The target is a DUF6950 domain-containing protein from Sphingomonadaceae: MNLLERVERTQKSIDEFFGQPFKWGEADCGILAGRHLENMGFETRLAEARRYSTELGAKRAMTALGCASMEDFIDAYGFQRIPPAMALPGDIVGFPGGSDERPWTGLGVMIDAGEHLIGFANGEVMRGPARVCTVAWRVA

The starting binder is an antibody Fv: VH: QVQLVQSGAEVKKPGSSVKVSCKASGYTFNKYRISWVRQAPGQGLEWIGGILLLNDRINYNAKFQGRVTITVDKSTTTAYMELSSLRSEDTAVYFCARRDNLTSPGGMDVWGQGTTVTVSS VL: DIQMTQSPSSLSASVGDRVTITCKASQKVFWMLAWYQQKPGKAPKFLIFAADDRASGVPDRFSGSGSGTDFTLTISSLQPEDFATYFCQQSQSNPLTFGQGTKLEIK

Structure prediction before any mutation:
């Protein structure tokens, strides 16, 4: 997949989630990541996994898939981890989220060559700086 | 060219209501959020609430919940903020501001000129 | 609510000085931090978003830094038009909250 095609499919994901409020099982960071992977042309288990409406239900859905974390969830698709600085538009990224008491990795999508991502922040999709990413996966 | 133009100053009595308008021009109105912020004389800025025009989702600061109503008229690209049961503490300049999660995430990039509301008995 | 505390509350400086204003959040706001400039009788002017990104048309003498809870606005060489009050604002959680302001005055 060339860079132009990656940008076009990434834009489709941005357009799909822009303006949608965070809601477990409908519009959350796992759903964002899964829908983006489908927009990039990959099959997912999203329909199977999205039968939940709470944070606790989301954790159960991940456990049913054999995943202990958001990182495990993306790893399970077989994408290679890369340094966040090497991410291209369309790659999945992870960044710090949650609270001090319950930290967790938010998932997002790189939207340009290493400068910005999109992801949920304050209950909405926002553009964030790539510098906050702690992990990335090459979506190819 | 992008502007937010607000209605004129108001003098109100305690217990009444005020409705401030904010006319947007020069951009695609439905893609952005309009937020309302006030500033009492010599004081800092206080967020009242906002509306995302794409889906009409409204968020209020709990401090104002029950006294504030935010509405829009998309045909005239105009947002409104109505504050009821006014008290002297509500004397302030009321601003509307545009907000976009993609071009200026977390920030209010265009502001109206402000509307002075004076509440006095 | 997340409280935003600015330091100093006011300062005096001369044209050409380097000025630093700090903003501390009561809880982590990560990168969700903006800065505004306000002159008397005017609306705030958008300066910085995402902690360190300059808004369109903002001179490069303005820079933001920080993450988590501690943030800084720096003006590298003060100009006559920079004398104003500066506010930080978090957008990590609702309600959106502002710092109390820092008044920058000509010495």
């Amino acid at each position: 997949m060339n860079l132009l095609e990656r940008v076009e499919r990434t834009q489709k994901s941005i357009d799909e989630f822009f303006g949608q409020p965070f809601k477990w099982g409908e519009a959350d960071c796992g759903i964002l990541a899964g829908r983006h992977l489908e927009n990039m042309g990959f099959e997912t288990r999203l329909a199977e996994a999205r039968r939940y409406s709470t944070e606790l239900g989301a954790k159960r859905a991940m456990t049913a898939l054999g995943c202990a974390s958001m990182e495990d969830f993306i790893d399970a698709y077989g994408f290679q981890r890369i340094p966040p600085a090497m991410a291209l538009p369309g790659d999945i990224v992870g960044f710090p989220g949650g609270s001090d008491e319950r930290p967790w990795t938010g998932l997002g999508v790189m939207i340009d060559a290493g400068e910005h991502l999109i992801g949920f922040a304050n209950g909405e999709v926002m553009r964030g700086p790539a510098r906050v990413c702690t992990v990335a996966w090459r979506v190819a | 060219q992008v502007q937010l133009v607000q209605s004129g100053a108001e003098v109100k009595k305690p217990g009444s209501s005020v409705k401030v308008s904010c006319k947007a021009s020069g951009y695609t109105f439905n893609k952005y959020r309009i937020s309302w912020v006030r500033q009492a004389p010599g004081q800092g800025l206080e967020w009242i609430g906002g509306i995302l025009l794409l889906n009409d989702r409204i968020n209020y600061n709990a401090k104002f919940q029950g006294r504030v109503t935010i509405t829009v008229d998309k045909s005239t690209t105009t947002a409104y903020m109505e504050l009821s049961s006014l008290r002297s503490e509500d004397t302030a300049v009321y601003f509307c501001a545009r907000r976009d999660n993609l071009t200026s995430p977390g920030g209010m990039d265009v502001w109206g000129q402000g509307t002075t509301v004076t509440v006095s008995s | 609510d997340i409280q935003m505390t600015q330091s100093p509350s006011s300062l005096s400086a001369s044209v050409g000085d380097r000025v630093t204003i700090t903003c501390k959040a009561s809880q982590k706001v990560f990168w969700m931090l903006a800065w505004y400039q306000q002159k008397p009788g005017k609306a705030p002017k958008f300066l910085i978003f995402a902690a360190d990104d300059r808004a369109s048309g903002v001179p490069d003498r303005f820079s933001g830094s920080g993450s988590g809870t501690d943030f800084t606005l720096t003006i590298s060489s003060l100009q006559p038009e920079d004398f104003a009050t500066y506010f930080c604002q978090q957008s990590q959680s609702n309600p959106l909250t502002f710092g109390q302001g820092t008044k920058l005055e000509i010495k």

The site centers on a target strand running from Glu124 to Pro129, which offers backbone hydrogen bonds and the nonpolar side chain of Met126. The heavy chain also reaches a target loop carrying Phe18, while the light chain meets target Asn122 and the helical residues Arg131 and Val132. Numbering is sequential along each chain.

Every structure and outcome here reflects a computer model's view of the interface, not a lab measurement. Each mutant is built on and compared with the current lead, initially the starting Fv.

The first mutant combines heavy-chain Lys31Leu and Arg33Lys in CDR-H1. Lys31 grazes target Phe18, and Arg33 forms a salt bridge with target Glu124. Predicted binding deteriorates sharply, and no reliable bound structure emerges. Lysine keeps the charge but may lack the reach and geometry that the bridge needs, though Lys31Leu could also contribute.

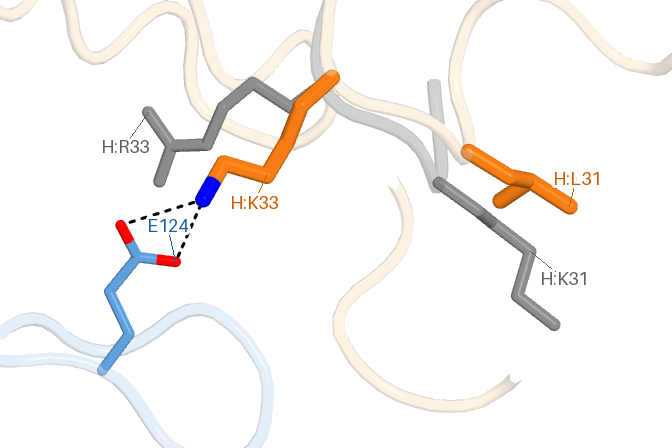
Heavy-chain Lys31Leu and Arg33Lys with target Glu124, showing old side chains in gray, new ones in orange and the target in blue. Here and below, any dashes link polar atoms that lie close in one sampled model; some don't hold up in repeat predictions, and the text doesn't count them.

Next come light-chain Phe49Trp, in the framework, and Asp53Leu, in CDR-L2. The original residues only brush target Arg127 and His116, respectively. This mutant is predicted to bind far more loosely and cannot be placed with confidence. Such faint contacts do not explain the size of the loss.

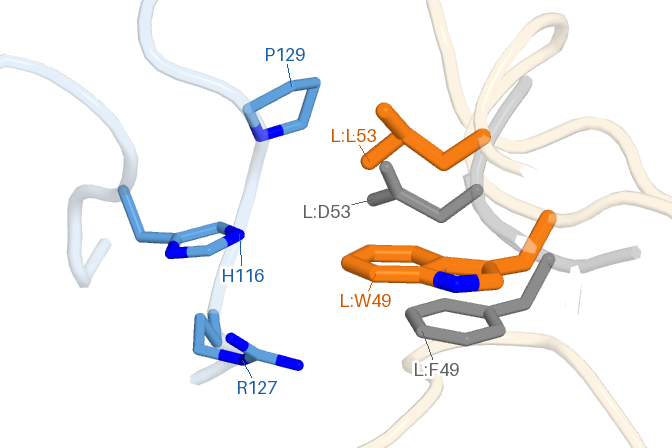
Light-chain Phe49Trp and Asp53Leu with target His116, Arg127 and Pro129.

Light-chain Asp53Leu is then paired with Met32Trp in CDR-L1, where methionine rests against target Ala121 and Met126. Introducing the pair greatly decreases computed affinity and leaves the binding geometry uncertain. A rigid indole may not fit where flexible methionine does, but Asp53Leu, shared with the previous mutant, is also a suspect.

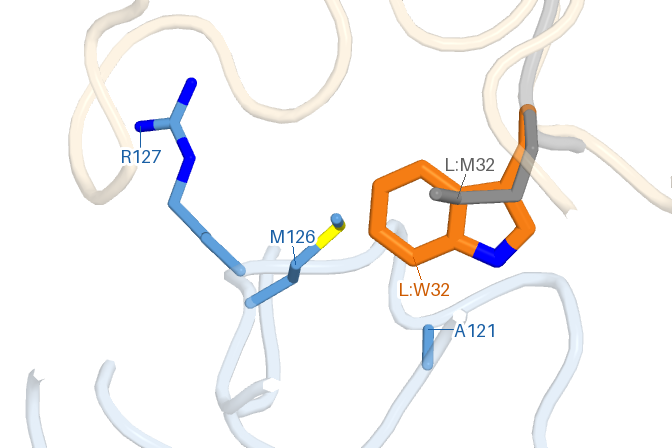
Light-chain Met32Trp, laid onto the earlier design's pose, with target Ala121, Met126 and Arg127.

Heavy-chain Asn101Tyr and Leu102Glu change CDR-H3. Asn101 lies against target Met126 and hydrogen bonds to Glu124 and the backbones of Val125 and Arg127. Leu102 touches target Phe18, and its backbone bonds to Arg127. The substitutions are expected to weaken the complex severely, with no trustworthy arrangement to inspect. Plausibly, a bulky ring disrupts the polar network while a charge sits poorly beside Phe18.

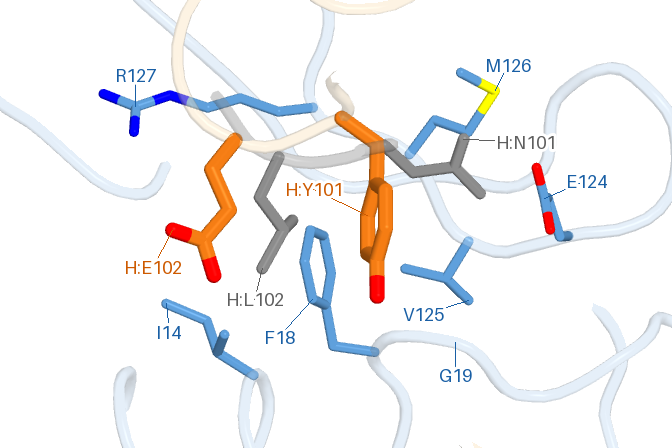
Heavy-chain Asn101Tyr and Leu102Glu with target Phe18 and Glu124 through Arg127.

Another mutant joins heavy-chain Leu102Met, at that same Phe18 contact, with light-chain Asp52Ala in CDR-L2, where aspartate forms a salt bridge with target Arg131. The predicted verdict is improvement, and this becomes the current lead. Met102 keeps leucine's contacts and adds packing against target Ile118 and Arg127. Ala52 hardly reaches Arg131, but light-chain Asp53 takes over the bridge. Methionine's longer reach and this handover probably help, although the two substitutions cannot be credited separately.

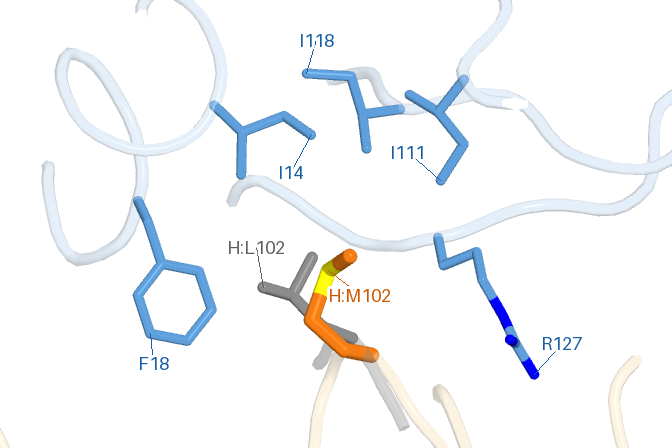
Heavy-chain Leu102Met with target Ile14, Phe18, Ile111, Ile118 and Arg127.

Light-chain Trp31Ser and Met32Thr follow in CDR-L1. Trp31 covers target Ala121, Gly128, Pro129 and Val132, while Met32 meets Ala121 and Met126. Binding, as modelled, is greatly reduced, and the Fv has no dependable placement. Small polar side chains likely leave this largely nonpolar patch uncovered.

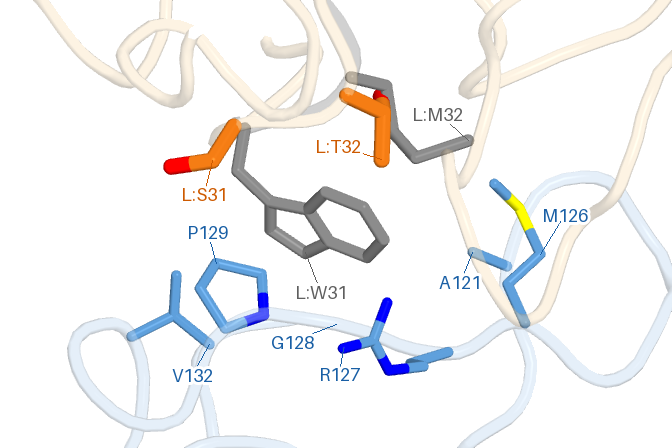
Light-chain Trp31Ser and Met32Thr with target Ala121, Met126, Gly128, Pro129 and Val132.

Heavy-chain Asn101Tyr returns alongside light-chain Gln92Lys in CDR-L3. Asn101 makes its hydrogen bonds along the target strand, whereas Gln92 only skims target Asn122. Predicted binding deteriorates steeply, and the model settles on no convincing complex. Losing asparagine's polar contacts is the likelier cause, though the added lysine may play a part.

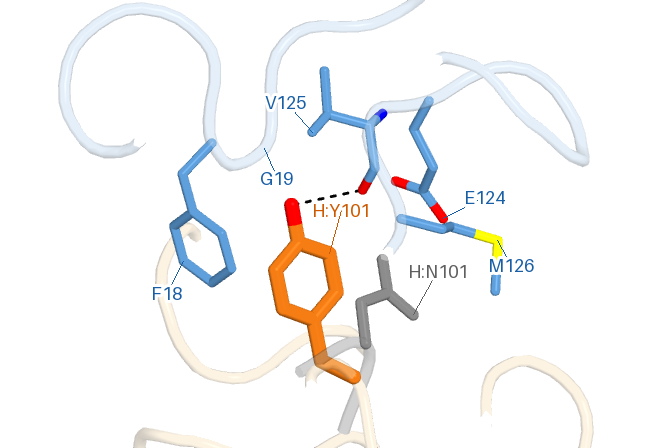
Heavy-chain Asn101Tyr with target Phe18, Gly19, Glu124, Val125 and Met126.

Light-chain Trp31Phe, on its own, changes the ring that lies over target Ala121, Gly128, Pro129 and Val132. This mutant is predicted to bind more loosely. Phenylalanine retains Gly128, Pro129 and Val132 but loses Ala121, suggesting that tryptophan's broader ring system covers the surface better.

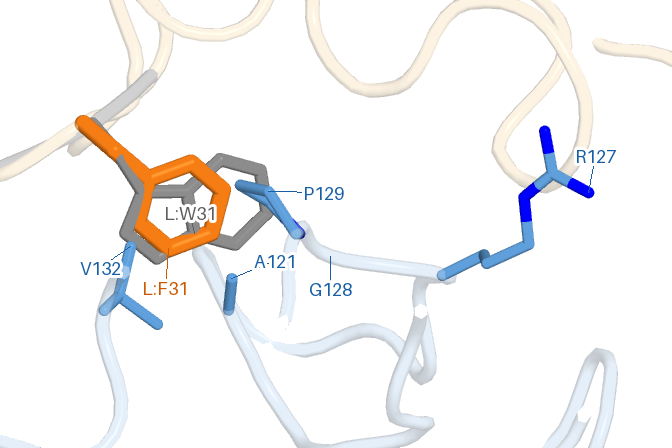
Light-chain Trp31Phe with target Ala121, Arg127, Gly128, Pro129 and Val132.

Heavy-chain Asn101Tyr is next combined with light-chain Ala52Ser. The asparagine is bonded to the target strand, and the alanine sits at the edge of target Arg131. Introducing both greatly decreases predicted affinity, leaving no credible bound structure. Serine is a modest change at a marginal contact, so suspicion again falls mainly on the tyrosine.

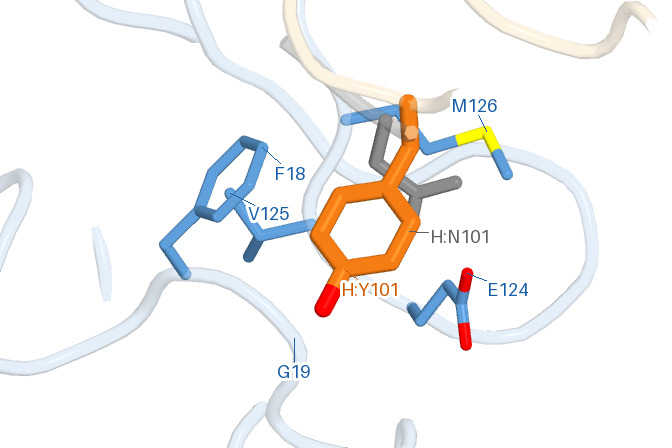
Heavy-chain Asn101Tyr beside target Phe18, Gly19 and Glu124 through Met126.

Light-chain Gln92Tyr alone replaces the glutamine that grazes target Asn122. It is expected to leave the complex about as stable as before, and it is not carried forward. Tyrosine forms a hydrogen bond to the backbone of target Gly98. A bond to a loop may do little more than replace one to water, which could explain why the new contact brings no clear gain.

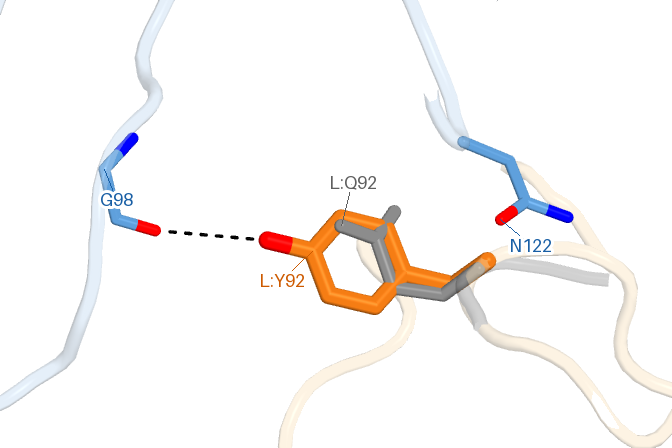
Light-chain Gln92Tyr with target Gly98 and Asn122.

Heavy-chain Asn101Tyr and Met102Glu revisit CDR-H3, where Asn101 bonds to the target strand and Met102 nestles against target Phe18, Ile118 and Arg127. The computed verdict is severe impairment. This time there is a structure to read: both new residues touch Phe18, but the hydrogen bonds from these positions to Glu124, Val125 and Arg127 are gone, as is their packing against Ile118, Met126 and Arg127. The pair appears to cost CDR-H3 its grip on the strand.

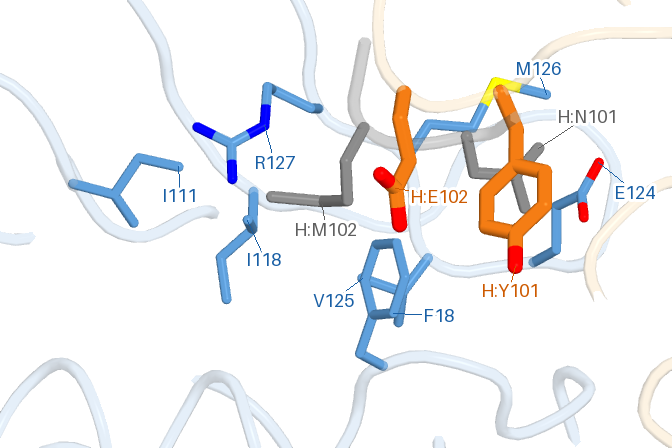
Heavy-chain Asn101Tyr and Met102Glu with target Phe18, Ile111, Ile118 and Glu124 through Arg127.

Heavy-chain Arg57Asn, in CDR-H2, comes with light-chain Leu96Phe, in CDR-L3. Arg57 leans on target Pro21, and Leu96 has only a glancing contact with target Asn122. Modelled binding improves, making this mutant the current lead. Asn57 has no lasting contact with the target, and Phe96 still only brushes Asn122. The gains appear elsewhere: heavy-chain Arg99 forms a salt bridge with target Glu124, and light-chain Trp31 reaches target Met126. The benefit may be indirect, through how the loops settle, but it cannot be assigned to either substitution or to a particular contact.

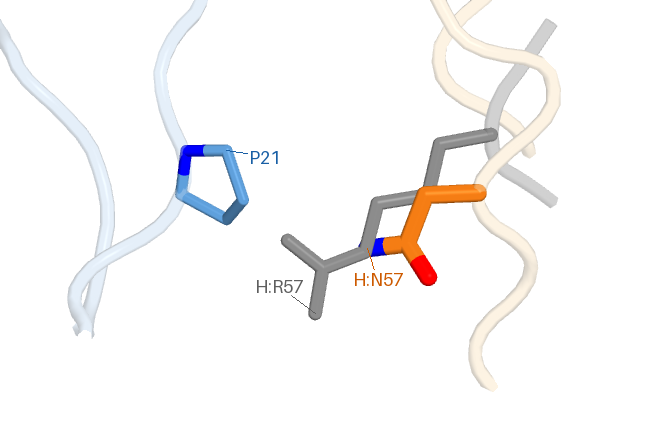
Heavy-chain Arg57Asn with target Pro21.

Heavy-chain Asn101Tyr and light-chain Gln92Lys are now tried on this background. Asn101 lies against target Phe18 and Met126 and keeps its hydrogen bonds to the strand, while Gln92 remains at the fringe of target Asn122. Predicted binding deteriorates drastically, with the Fv's position left in doubt. The newer substitutions apparently cannot make up for what this pair disturbs.

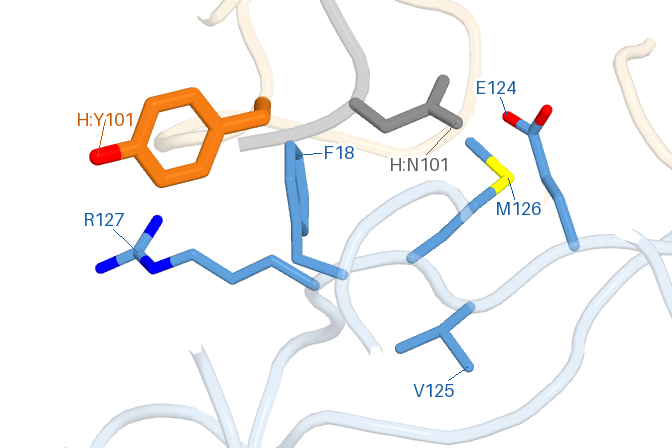
Heavy-chain Asn101Tyr with target Phe18 and Glu124 through Arg127.

Heavy-chain Leu52Ser and light-chain Ala52Tyr alter CDR-H2 and CDR-L2, where the existing residues lightly touch target Gly19 and Arg131, respectively. The mutant is predicted to bind much like the current lead, which stays in place. Ser52 makes no steady contact, while Tyr52 lies against target Pro129 and Arg131, and light-chain Trp31 gains packing with target Ala121 and Arg127. However, Arg131 loses both its hydrogen bond to the backbone of light-chain Ala50 and its salt bridge with light-chain Asp53. The added packing and the lost polar contacts seem to cancel.

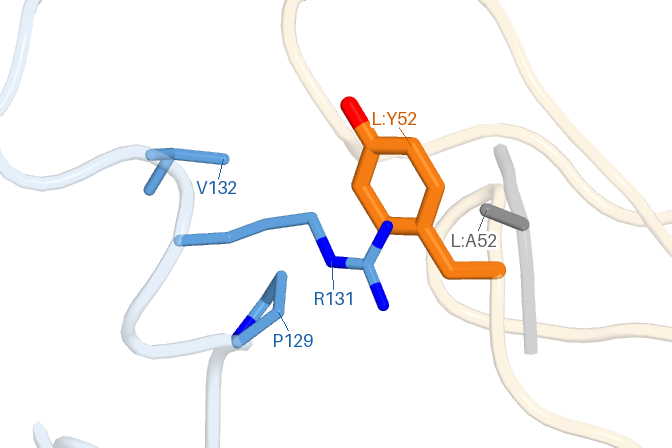
Light-chain Ala52Tyr with target Pro129, Arg131 and Val132.

Heavy-chain Arg99Ser is a single substitution in CDR-H3, at the arginine that forms a salt bridge with target Glu124. Introducing it increases predicted affinity, and the mutant becomes the current lead. Ser99 has no persistent contact with the target, and light-chain Trp31 loses its packing against target Met126, so the contacts alone do not explain the gain. One possibility is that Glu124, already served by heavy-chain Arg33 and Asn101, offers too little to offset the crowding and charge of a second arginine.

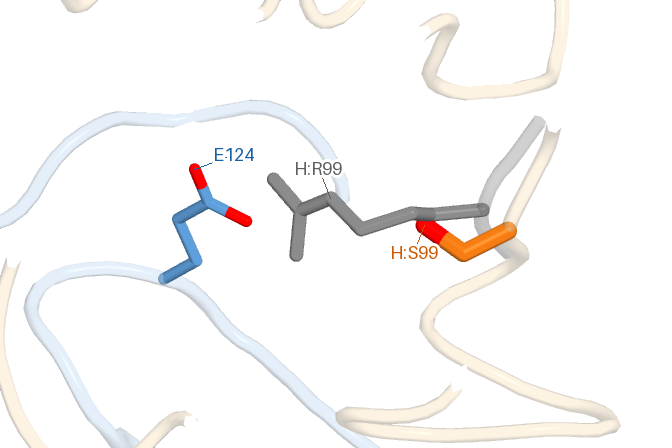
Heavy-chain Arg99Ser with target Glu124.

The best design in the series carries heavy-chain Arg57Asn, Arg99Ser and Leu102Met with light-chain Asp52Ala and Leu96Phe. It is predicted to bind far better than the starting Fv, and its interface is modelled with confidence.

Its sequence is: VH: QVQLVQSGAEVKKPGSSVKVSCKASGYTFNKYRISWVRQAPGQGLEWIGGILLLNDNINYNAKFQGRVTITVDKSTTTAYMELSSLRSEDTAVYFCARSDNMTSPGGMDVWGQGTTVTVSS VL: DIQMTQSPSSLSASVGDRVTITCKASQKVFWMLAWYQQKPGKAPKFLIFAAADRASGVPDRFSGSGSGTDFTLTISSLQPEDFATYFCQQSQSNPFTFGQGTKLEIK

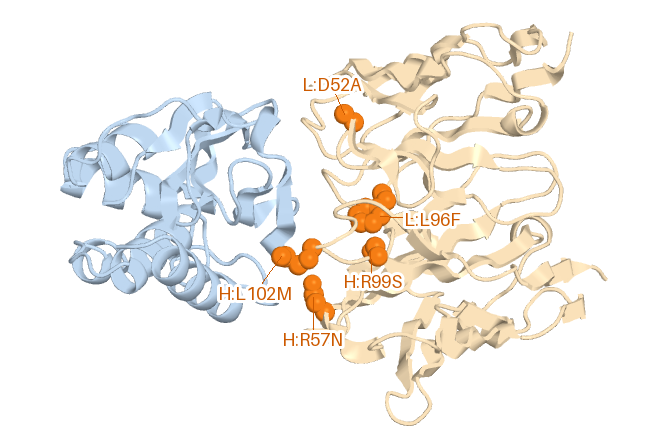
The final complex, with the target in pale blue, the binder in pale orange and the side chains that differ from the start as orange spheres.

For this target, the predictions favor a CDR-H3 that hydrogen bonds along the central strand, with a compact, polar asparagine at heavy-chain 101 and a flexible, nonpolar methionine at 102 reaching target Phe18 and Ile118. Heavy-chain Arg33 supplies the charge for target Glu124, where a small serine at heavy-chain 99 does better than another arginine. Heavy-chain Leu54 and Asn55 hold the target loop at Phe18 and Gly19.

On the light chain, the predictions favor broad Trp31 and pliable Met32 over the nonpolar patch formed by target Ala121, Met126, Pro129 and Val132, with Phe30 against target Pro96 and Gly97. Polar contacts border this patch: light-chain Asp53 and the Ala50 backbone engage target Arg131, and light-chain Asn94 and the Ser91 backbone engage target Asn122.

The predictions argue against shrinking light-chain Trp31. They also disfavor every mutant containing tyrosine at heavy-chain 101, glutamate at heavy-chain 102, lysine at heavy-chain 33, leucine at light-chain 53 or a replacement for light-chain Met32, although none of these is tested alone. Extra contacts at the rim bring no clear predicted gain, so the priority is to preserve the hydrogen bonds to the strand and the nonpolar cover on either side of it.